# Replacements in a minibinder for a TonB C-terminal domain-containing protein

The target is a TonB C-terminal domain-containing protein from *Chryseobacterium*.

Target sequence, possibly a single domain: MMIKGLRLLMILMFSFVFSQEERIQAQIDKPQREISKDSIYTMTEQGAEFPGGLDKFRQEFSKNFDISVIKGKGLFSCELTFVILENGQIINVEAKGNDRSFNAEAIRALNSMKNKVWKPGKINGEPVKSRYKIPFKINFE

Starting binder: QKLSEEFWEKFFKQAEGNGYDAELFASLSKEEILEVINQYMEFQGIDPSKYGSAYDEFLEFLKKKLEELANQ

Here is the predicted structure of the unmutated complex.
């Protein structure tokens, strides 16, 4: 008799359904409007853009990053995440990586560029808040 | 329900315009990826609750993208 297998399957499916239900409920609770002033979008129809494009961003960021914070050898990396407002200003800069000093300097360097106004992300031609993610890596050898 | 290959090709193209290239996607968590997919579905008028296999389908297409990059 496969009663034990059926109970395990039902427990796994029950846990999956509850996880999906929580996601669906969060989606339903979001504003009904296609564009909401309170929403921060992870995907927009027109993506946010640094003045002069990503190459220019990398140049400016590299100028602001203090390489002397790197101690040791090898690959140093983090993922920068920040919010670009409707007016092109950035807020909520975070860095996720394995080296605290590297992360802290990446945050400081990006925050030193807050006077650079981004082209905001857009939905239906309207500026919206959007979240932006940029990996940053240095191989120190 | 499954999404078409055309859906995924358009998704990856628009995601690249938002800074989500294949290498960035490979570093993101499932939760972060689903947030991006669900936002795109909302733009397209697609109800995410009808597509429970979307993450697994996304992983298949991401694998193809990464293999293409490795062969360049």
């Amino acid at each position: 008799m496969m009663i034990k297998g059926l109970r395990l399957l039902m427990i796994l499916m029950f846990s999956f359904v509850f996880s999906q239900e929580e996601r669906i409920q969060a989606q339903i609770d979001k504003p009904q409007r296609e564009i909401s002033k309170d929403s921060i979008y992870t995907m927009t129809e027109q993506g946010a853009e640094f003045p002069g494009g990503l190459d220019k961003f990398r140049q400016e960021f590299s100028k602001n990053f203090d390489i002397s914070v790197i101690k040791g050898k090898g690959l140093f990396s983090c993922e920068l995440t920040f919010v670009i407002l409707e007016n092109g200003q950035i807020i909520n800069v975070e860095a996720k990586g394995n080296d605290r000093s590297f992360n802290a300097e990446a945050i400081r360097a990006l925050n030193s560029m807050k006077n650079k106004v981004w082209k905001p992300g857009k939905i239906n031609g309207e500026p919206v808040k959007s979240r932006y993610k940029i990996p940053f890596k240095i191989n120190f050898e | 329900q499954k999404l078409s290959e055309e859906f995924w090709e358009k998704f990856f193209k628009q995601a690249e315009g938002n800074g989500y290239d294949a290498e960035l996607f490979a570093s993101l968590s499932k939760e972060e990826i689903l947030e991006v997919i669900n936002q795109y579905m909302e733009f397209q008028g697609i109800d995410p609750s009808k597509y429970g296999s979307a993450y697994d389908e996304f992983l298949e297409f991401l694998k193809k993208k990464l293999e293409e990059l490795a062969n360049q």

Every structure and binding effect described here is predicted by computation rather than measured.

## Trial 1: Y20W

Would the binder be expected to bind better or worse after Y20W? Far worse, apparently. In the parent (the best design so far, here the starting binder), loop residue Y20 hydrogen-bonds to the backbone of target T42. With tryptophan, the binder cannot be placed reliably on the target. Losing the hydroxyl, adding a larger ring, or both could be responsible. Y20 stays.

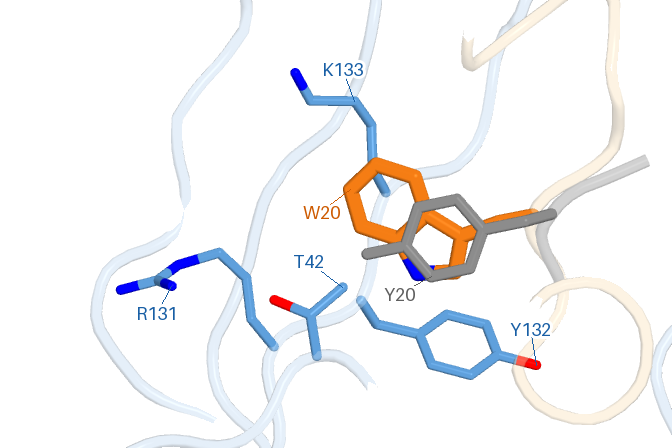
Y20W, with the old side chain in gray, the new one in orange, and target T42, R131, Y132 and K133 in blue. Throughout, dashed lines are the polar contacts of just the one model drawn; a bond that most other predictions lack is treated as absent in the text.

## Trial 2: V36F

Does V36F give better predicted affinity than the parent has? No, much poorer. V36, on the binder's third helix, rests against target M43, and the variant has no dependable binding position. Phenylalanine is also hydrophobic, so the likely difficulty is fitting its broad ring where a compact side chain sat. The replacement is dropped.

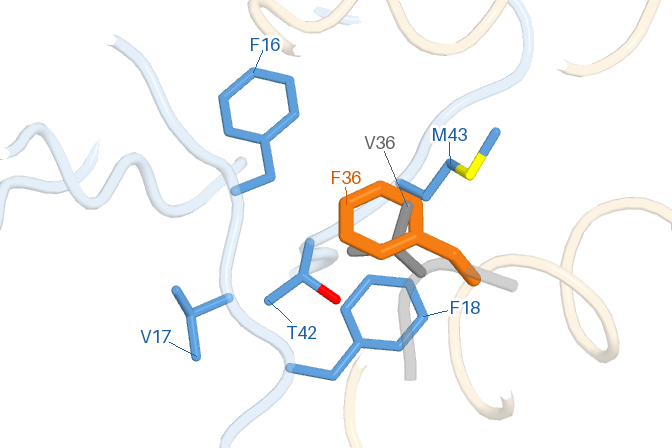
V36F with target F16, V17, F18, T42 and M43.

## Trial 3: F11I

If F11I were made, would predicted binding suffer? Yes, severely. F11 reaches target M43 from the binder's first helix, and with isoleucine no convincing complex forms. Aromatic rings pair well with methionine, and a shorter, branched side chain may fail to cover it from this position. The parent keeps F11.

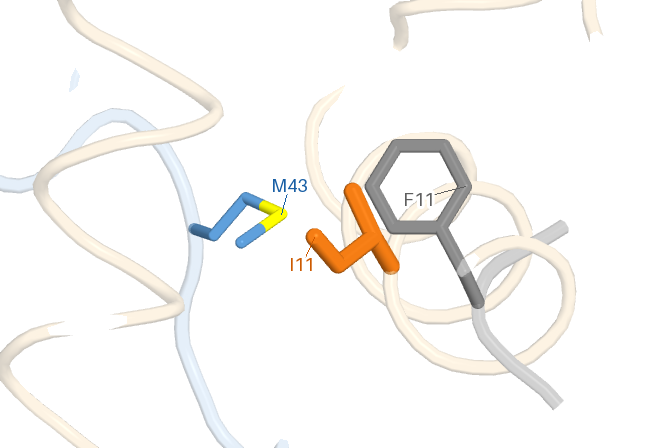
F11I with target M43.

## Trial 4: N18S

How does N18S change predicted affinity? It probably lowers it a great deal. N18, on the binder's first helix, touches target M43 and hydrogen-bonds to both the backbone and side chain of target T44. With serine, the binder's placement becomes uncertain. Serine is polar too, but seems too short to stand in for an amide that can both donate and accept hydrogen bonds. N18 stays.

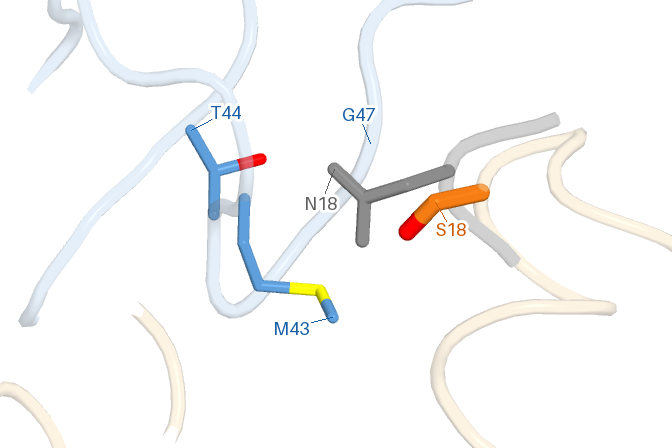
N18S laid onto the parent's pose, with target M43, T44 and G47.

## Trial 5: V36I

Would the modelled binder bind better or worse after V36I? Better. This third-helix position contacts target M43 before and after the replacement, although the binder shifts on the target. Isoleucine keeps valine's branch next to the backbone and adds one carbon, which plausibly fills the space beside the methionine without the bulk of phenylalanine. V36I is carried into the new parent.

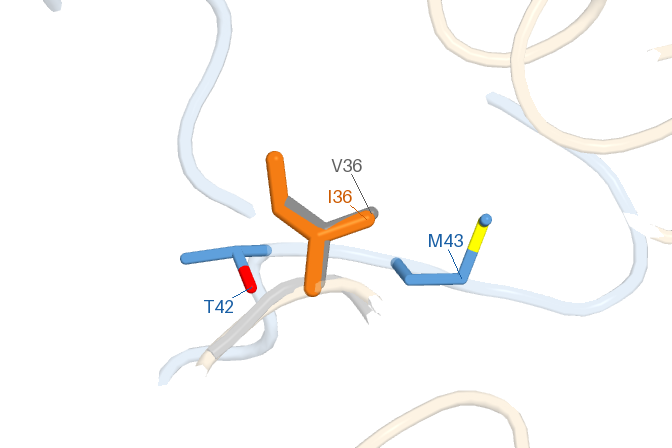
V36I with target T42 and M43, the old binder laid onto the new pose.

## Trial 6: L28M

Does L28M improve on the parent's computed affinity? Yes, it does. In the loop before the binder's third helix, leucine and methionine both lie against target K133. The binder shifts, and its L24 gains a contact with target P135. A flexible methionine may follow the lysine's hydrocarbon stem more easily and let the neighboring helix settle. L28M joins V36I in the parent.

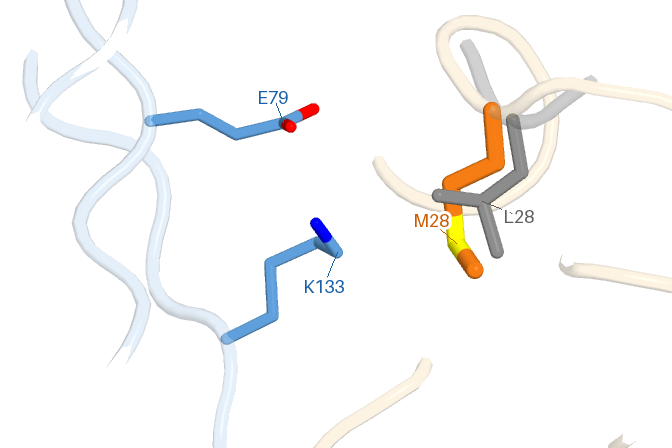
L28M with target E79 and K133.

## Trial 7: L24E

If L24E were made, would modelled binding suffer? Yes, greatly. L24, on the binder's second helix, leans on target K133 and P135, whereas the glutamate variant finds no reliable placement. An acid near a lysine can look attractive, but the leucine probably uses the nonpolar surfaces of the lysine stem and proline ring, where burying a charge is costly. L24 is retained.

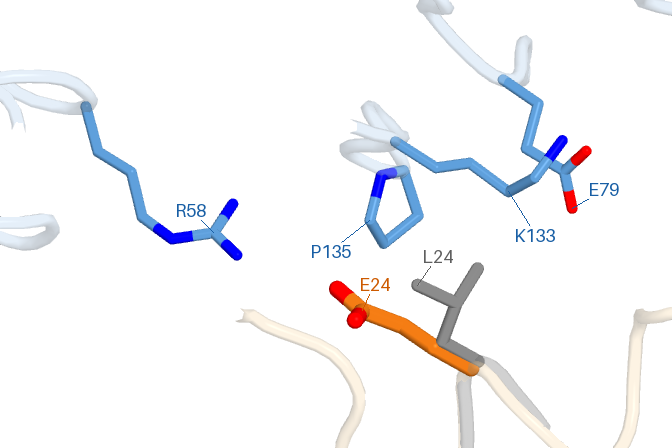
L24E laid onto the parent's pose, with target R58, E79, K133 and P135.

## Trial 8: G19F

What does G19F do to predicted affinity? It probably leaves it unchanged. G19, in the loop after the binder's first helix, only grazes target Y132 and K133. Phenylalanine reaches a hydrophobic patch formed by target L54, W118, Y132 and I134, but binder M28 loses its contact with target K133. The gain and loss may offset each other, and the parent keeps glycine.

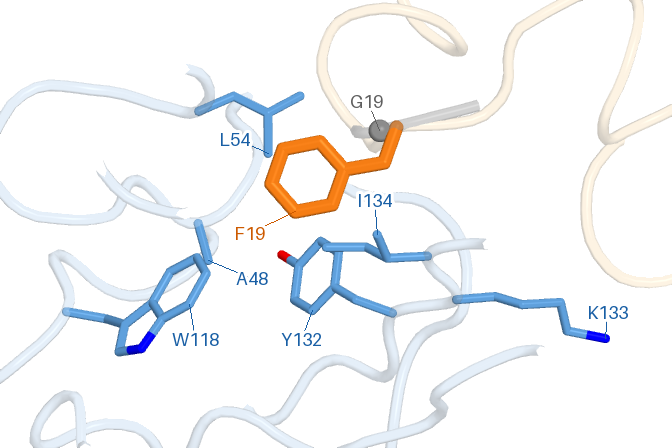
G19F with target A48, L54, W118, Y132, K133 and I134.

## Trial 9: Q39E

Would predicted binding be better or worse after Q39E? Neither, it should be similar. Q39, on the binder's third helix, contacts target Y41. Glutamate keeps that contact, touches target T42 and hydrogen-bonds to the backbone of T42 and M43. As the binder shifts, its Q14 gains a hydrogen bond to the target M43 backbone and a contact with T44, and its A15 meets target M43.

In exchange, binder Y20 loses its backbone hydrogen bond to target T42, binder E35 leaves that same threonine, and binder F43 leaves target M43. The contacts appear to be redistributed with no net benefit, and Q39 stays.

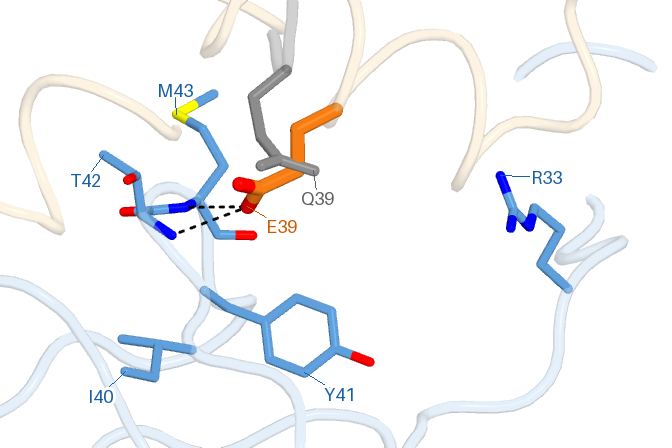
Q39E with target R33, I40, Y41, T42 and M43.

## Trial 10: F43L

Does F43L give better predicted affinity than the parent has? Yes, better affinity. On the binder's third helix, F43 sits against target M43, T44 and I123. Leucine preserves these contacts and adds target E45 as the binder moves. A smaller, nonplanar hydrophobic side chain may let the helix seat more comfortably along this target loop. The parent now carries V36I, L28M and F43L.

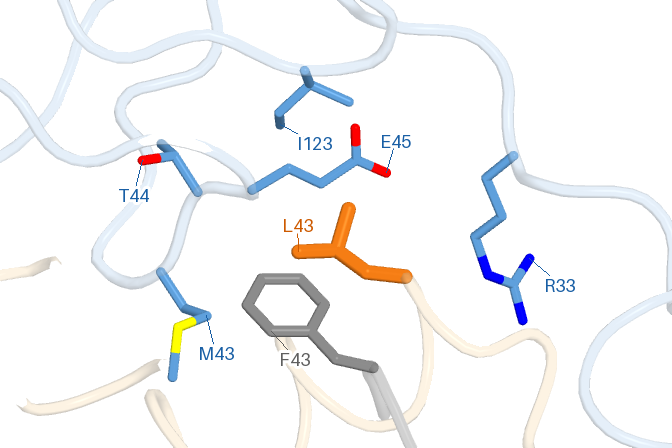
Binder F43L with target R33, M43, T44, E45 and I123.

## Trial 11: Q39E

If Q39E were made in this new parent, would computed binding suffer? No, it would hold steady. Binder Q39 now touches target Y41 and T42 and hydrogen-bonds to the backbone of T42 and M43, as well as to the T42 side chain. Glutamate keeps all but that side-chain bond.

Elsewhere the earlier trade recurs. Binder Q14 gains contacts with target M43 and T44, and binder A15 with M43, while binder Y20 loses its hydrogen bond, E35 parts from target T42, and L43 parts from target M43. Either an amide or a carboxylate can accept backbone hydrogen bonds, which may explain the tolerance. Q39 is retained.

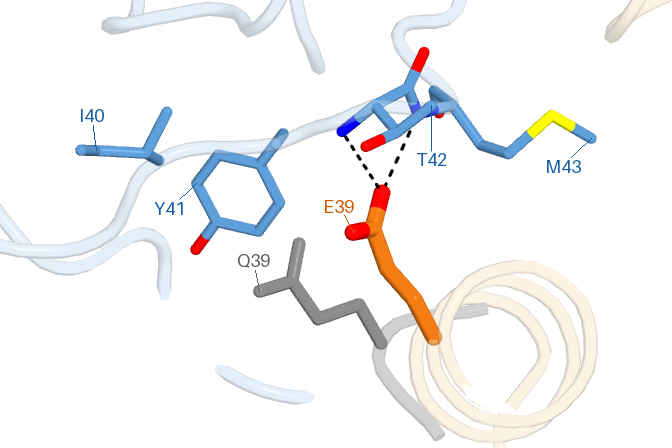
Q39E with target I40, Y41, T42 and M43.

## Trial 12: L24M

How does L24M change modelled affinity? It probably lowers it sharply. In this parent, second-helix L24 contacts target K133, and methionine reaches both K133 and P135. However, binder S27 loses a hydrogen bond to target E79, binder M28 separates from target K133, and binder I36 from target M43. Since glutamate also fares badly here, leucine's branched, nonpolar shape may be what supports the surrounding contacts. L24 stays.

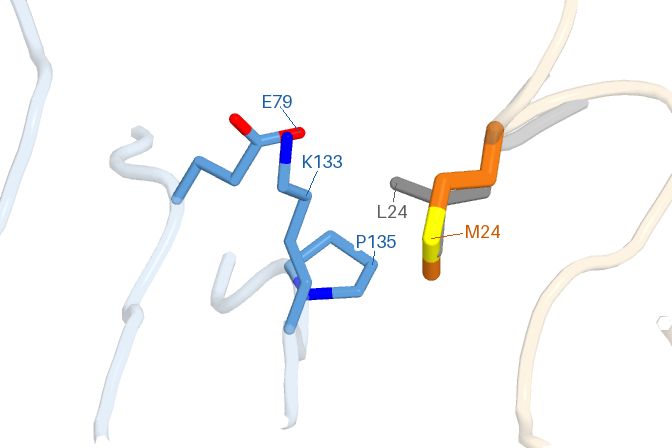
L24M with target E79, K133 and P135.

## Trial 13: Q14Y

Would the binder be expected to bind better or worse after Q14Y? Much worse, apparently. Q14, on the binder's first helix, lies against target M43 and E45 and hydrogen-bonds to the backbone of T44 between them. Tyrosine leaves the complex without a trustworthy arrangement. Its rigid ring probably cannot put a polar group where the flexible glutamine does, and may crowd the target loop. Q14 is kept.

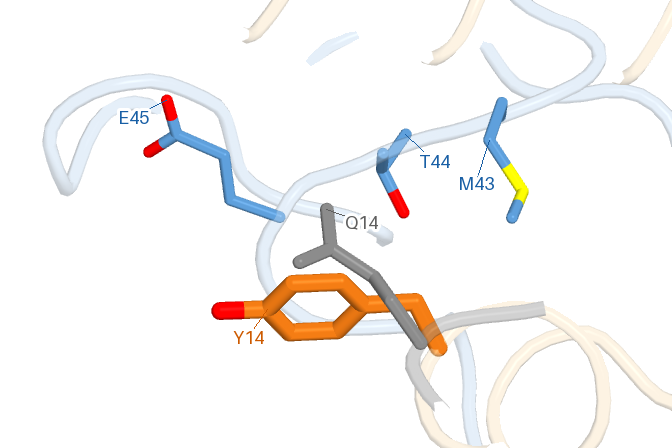
Q14Y with target M43, T44 and E45.

## Trial 14: N18S

Does N18S give better predicted affinity than the current parent has? No, far poorer. Binder N18 still touches target M43 and hydrogen-bonds to the backbone and side chain of T44, and serine again leaves the binding position unresolved. The same result in two parents suggests that the intervening replacements cannot make up for the amide. N18 remains.

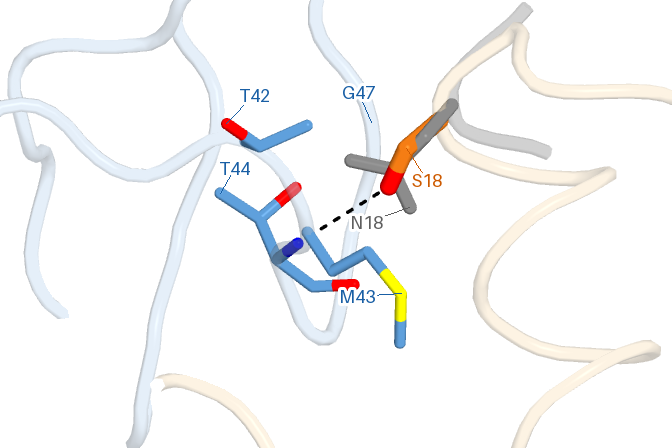
N18S with target T42, M43, T44 and G47.

## Trial 15: G45W

If G45W were made, would predicted binding suffer? No, it would stay about level. G45, in the loop after the binder's third helix, just brushes target K30. Tryptophan rests on target P31, and binder Q39 gains a contact with target M43. Aromatic rings often stack well on proline, but this contact may be too peripheral to matter. The replacement is not carried forward.

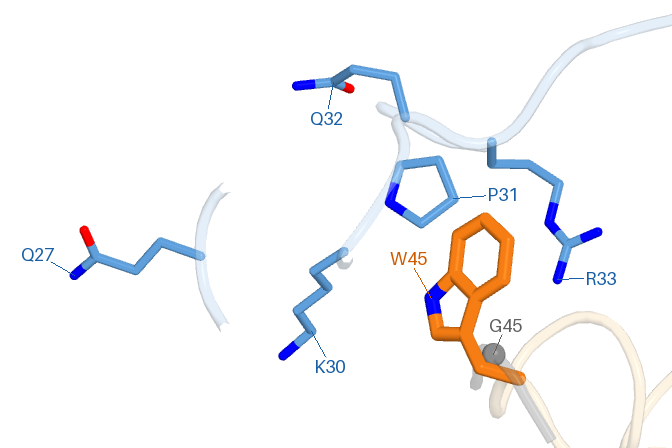
G45W with target Q27, K30, P31, Q32 and R33.

## Trial 16: I36L

How does I36L change computed affinity? It probably lowers it greatly. Binder I36 contacts target M43, and leucine touches both M43 and T42. Farther away, binder L24 and M28 both lose target K133, and binder S27 loses its hydrogen bond to target E79. The two side chains are the same size, so moving the branch outward seems to disturb how the binder spans the target's loop and strands. I36 stays.

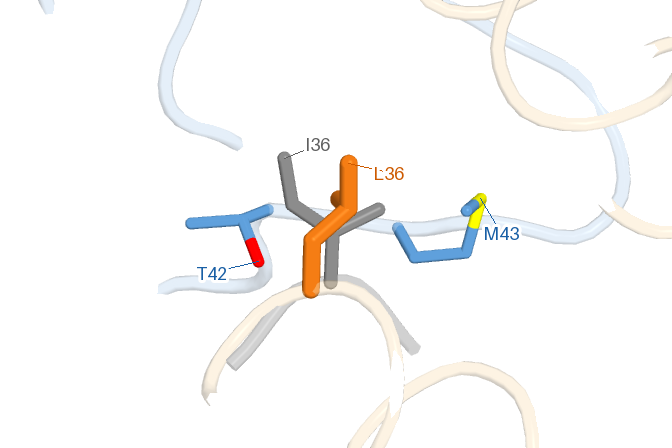
I36L with target T42 and M43.

## Trial 17: Y20L

Would modelled binding be better or worse after Y20L? Worse, apparently. Binder loop residue Y20 both touches target T42 and hydrogen-bonds to its backbone, whereas leucine only touches it. The binder shifts so that its I36 reaches T42, while its E35 loses contact with that threonine and its Q39 loses the bond to the threonine's side chain. Together with Y20W, this suggests that the tyrosine hydroxyl matters. Y20 is retained.

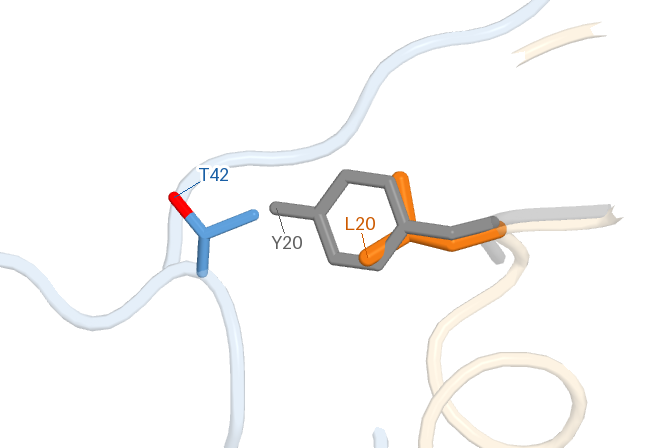
Y20L with target T42, the old binder laid onto the new pose.

## Trial 18: I46L

Does I46L give better expected affinity than the parent has? No, about equal affinity. In the loop after the binder's third helix, neither side chain makes a consistent contact with the target, so this conservative replacement presumably has little to act on. The parent keeps I46.

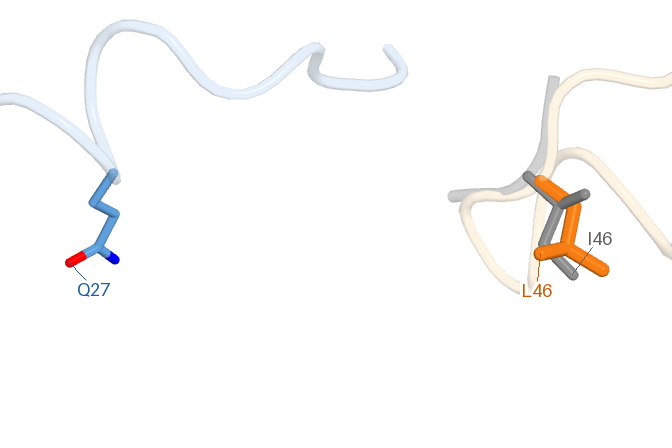
I46L with target Q27.

## Trial 19: A15L

If A15L were made, would predicted binding suffer? Yes, badly. A15, on the binder's first helix, makes only glancing contact with target M43, and with leucine no credible bound arrangement emerges. Light contact need not mean spare room: alanine probably leaves the space that the methionine needs among the binder's larger side chains. A15 stays.

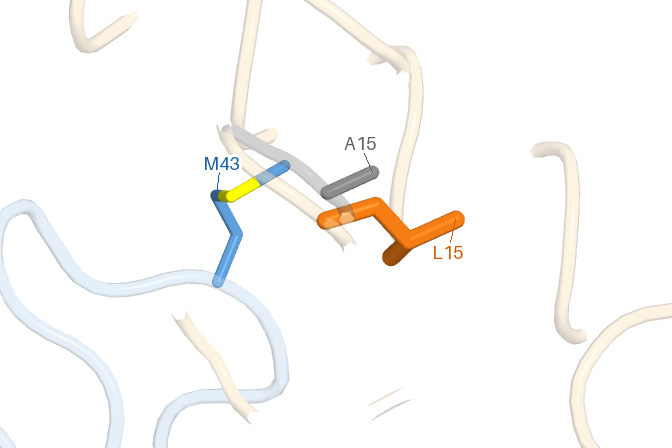
A15L with target M43.

## The resulting design

The best design carries L28M, V36I and F43L. It is predicted to bind far better than the starting binder, and its interface is modelled with confidence.

Final sequence: QKLSEEFWEKFFKQAEGNGYDAELFASMSKEEILEIINQYMELQGIDPSKYGSAYDEFLEFLKKKLEELANQ

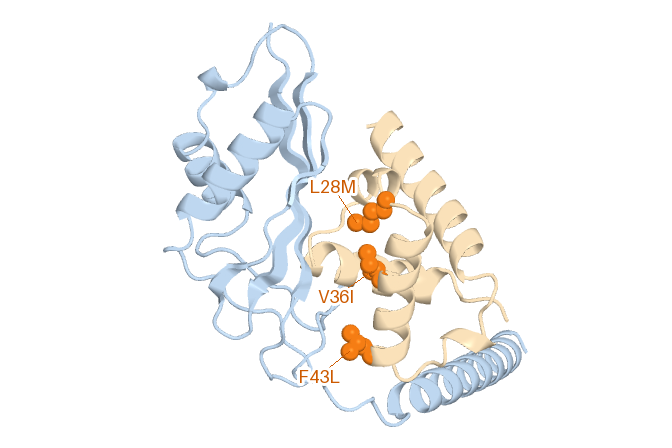
The whole final complex, with the target in pale blue, the binder in pale orange and the side chains that differ from the start as orange spheres.

## What this target wants from a binder

The predictions favor a closely fitted hydrophobic surround for target M43, built from binder F11, I36, Y40 and L43. Among the residues tried, they prefer an aromatic ring at binder position 11, a small side chain at 15 and leucine at 43. Position 36 does best with a branch next to the backbone, and with isoleucine ahead of valine.

They also favor hydrogen bonds along the target loop from T42 to T44, especially to its backbone. The binder supplies these through the amides of Q14, N18 and Q39 and through Y20, with glutamate tolerated at 39. On the target's strands, the favored arrangement has binder L24 and M28 against target K133, a salt bridge from binder E32 to that lysine, and a hydrogen bond from binder S27 to target E79. Binder S27, E32 and Y40 are never replaced, so their importance is untested.

The predictions argue against bulky replacements at binder positions 14, 15 and 36, shortening N18, and giving up F11 or Y20. They also disfavor an acid at 24, and even mild-looking replacements such as L24M and I36L, which add a local contact while others are lost. Large rings at 19 or 45 bring no clear predicted gain. The designs that fare best hold the target's M43 loop and K133 strand at the same time.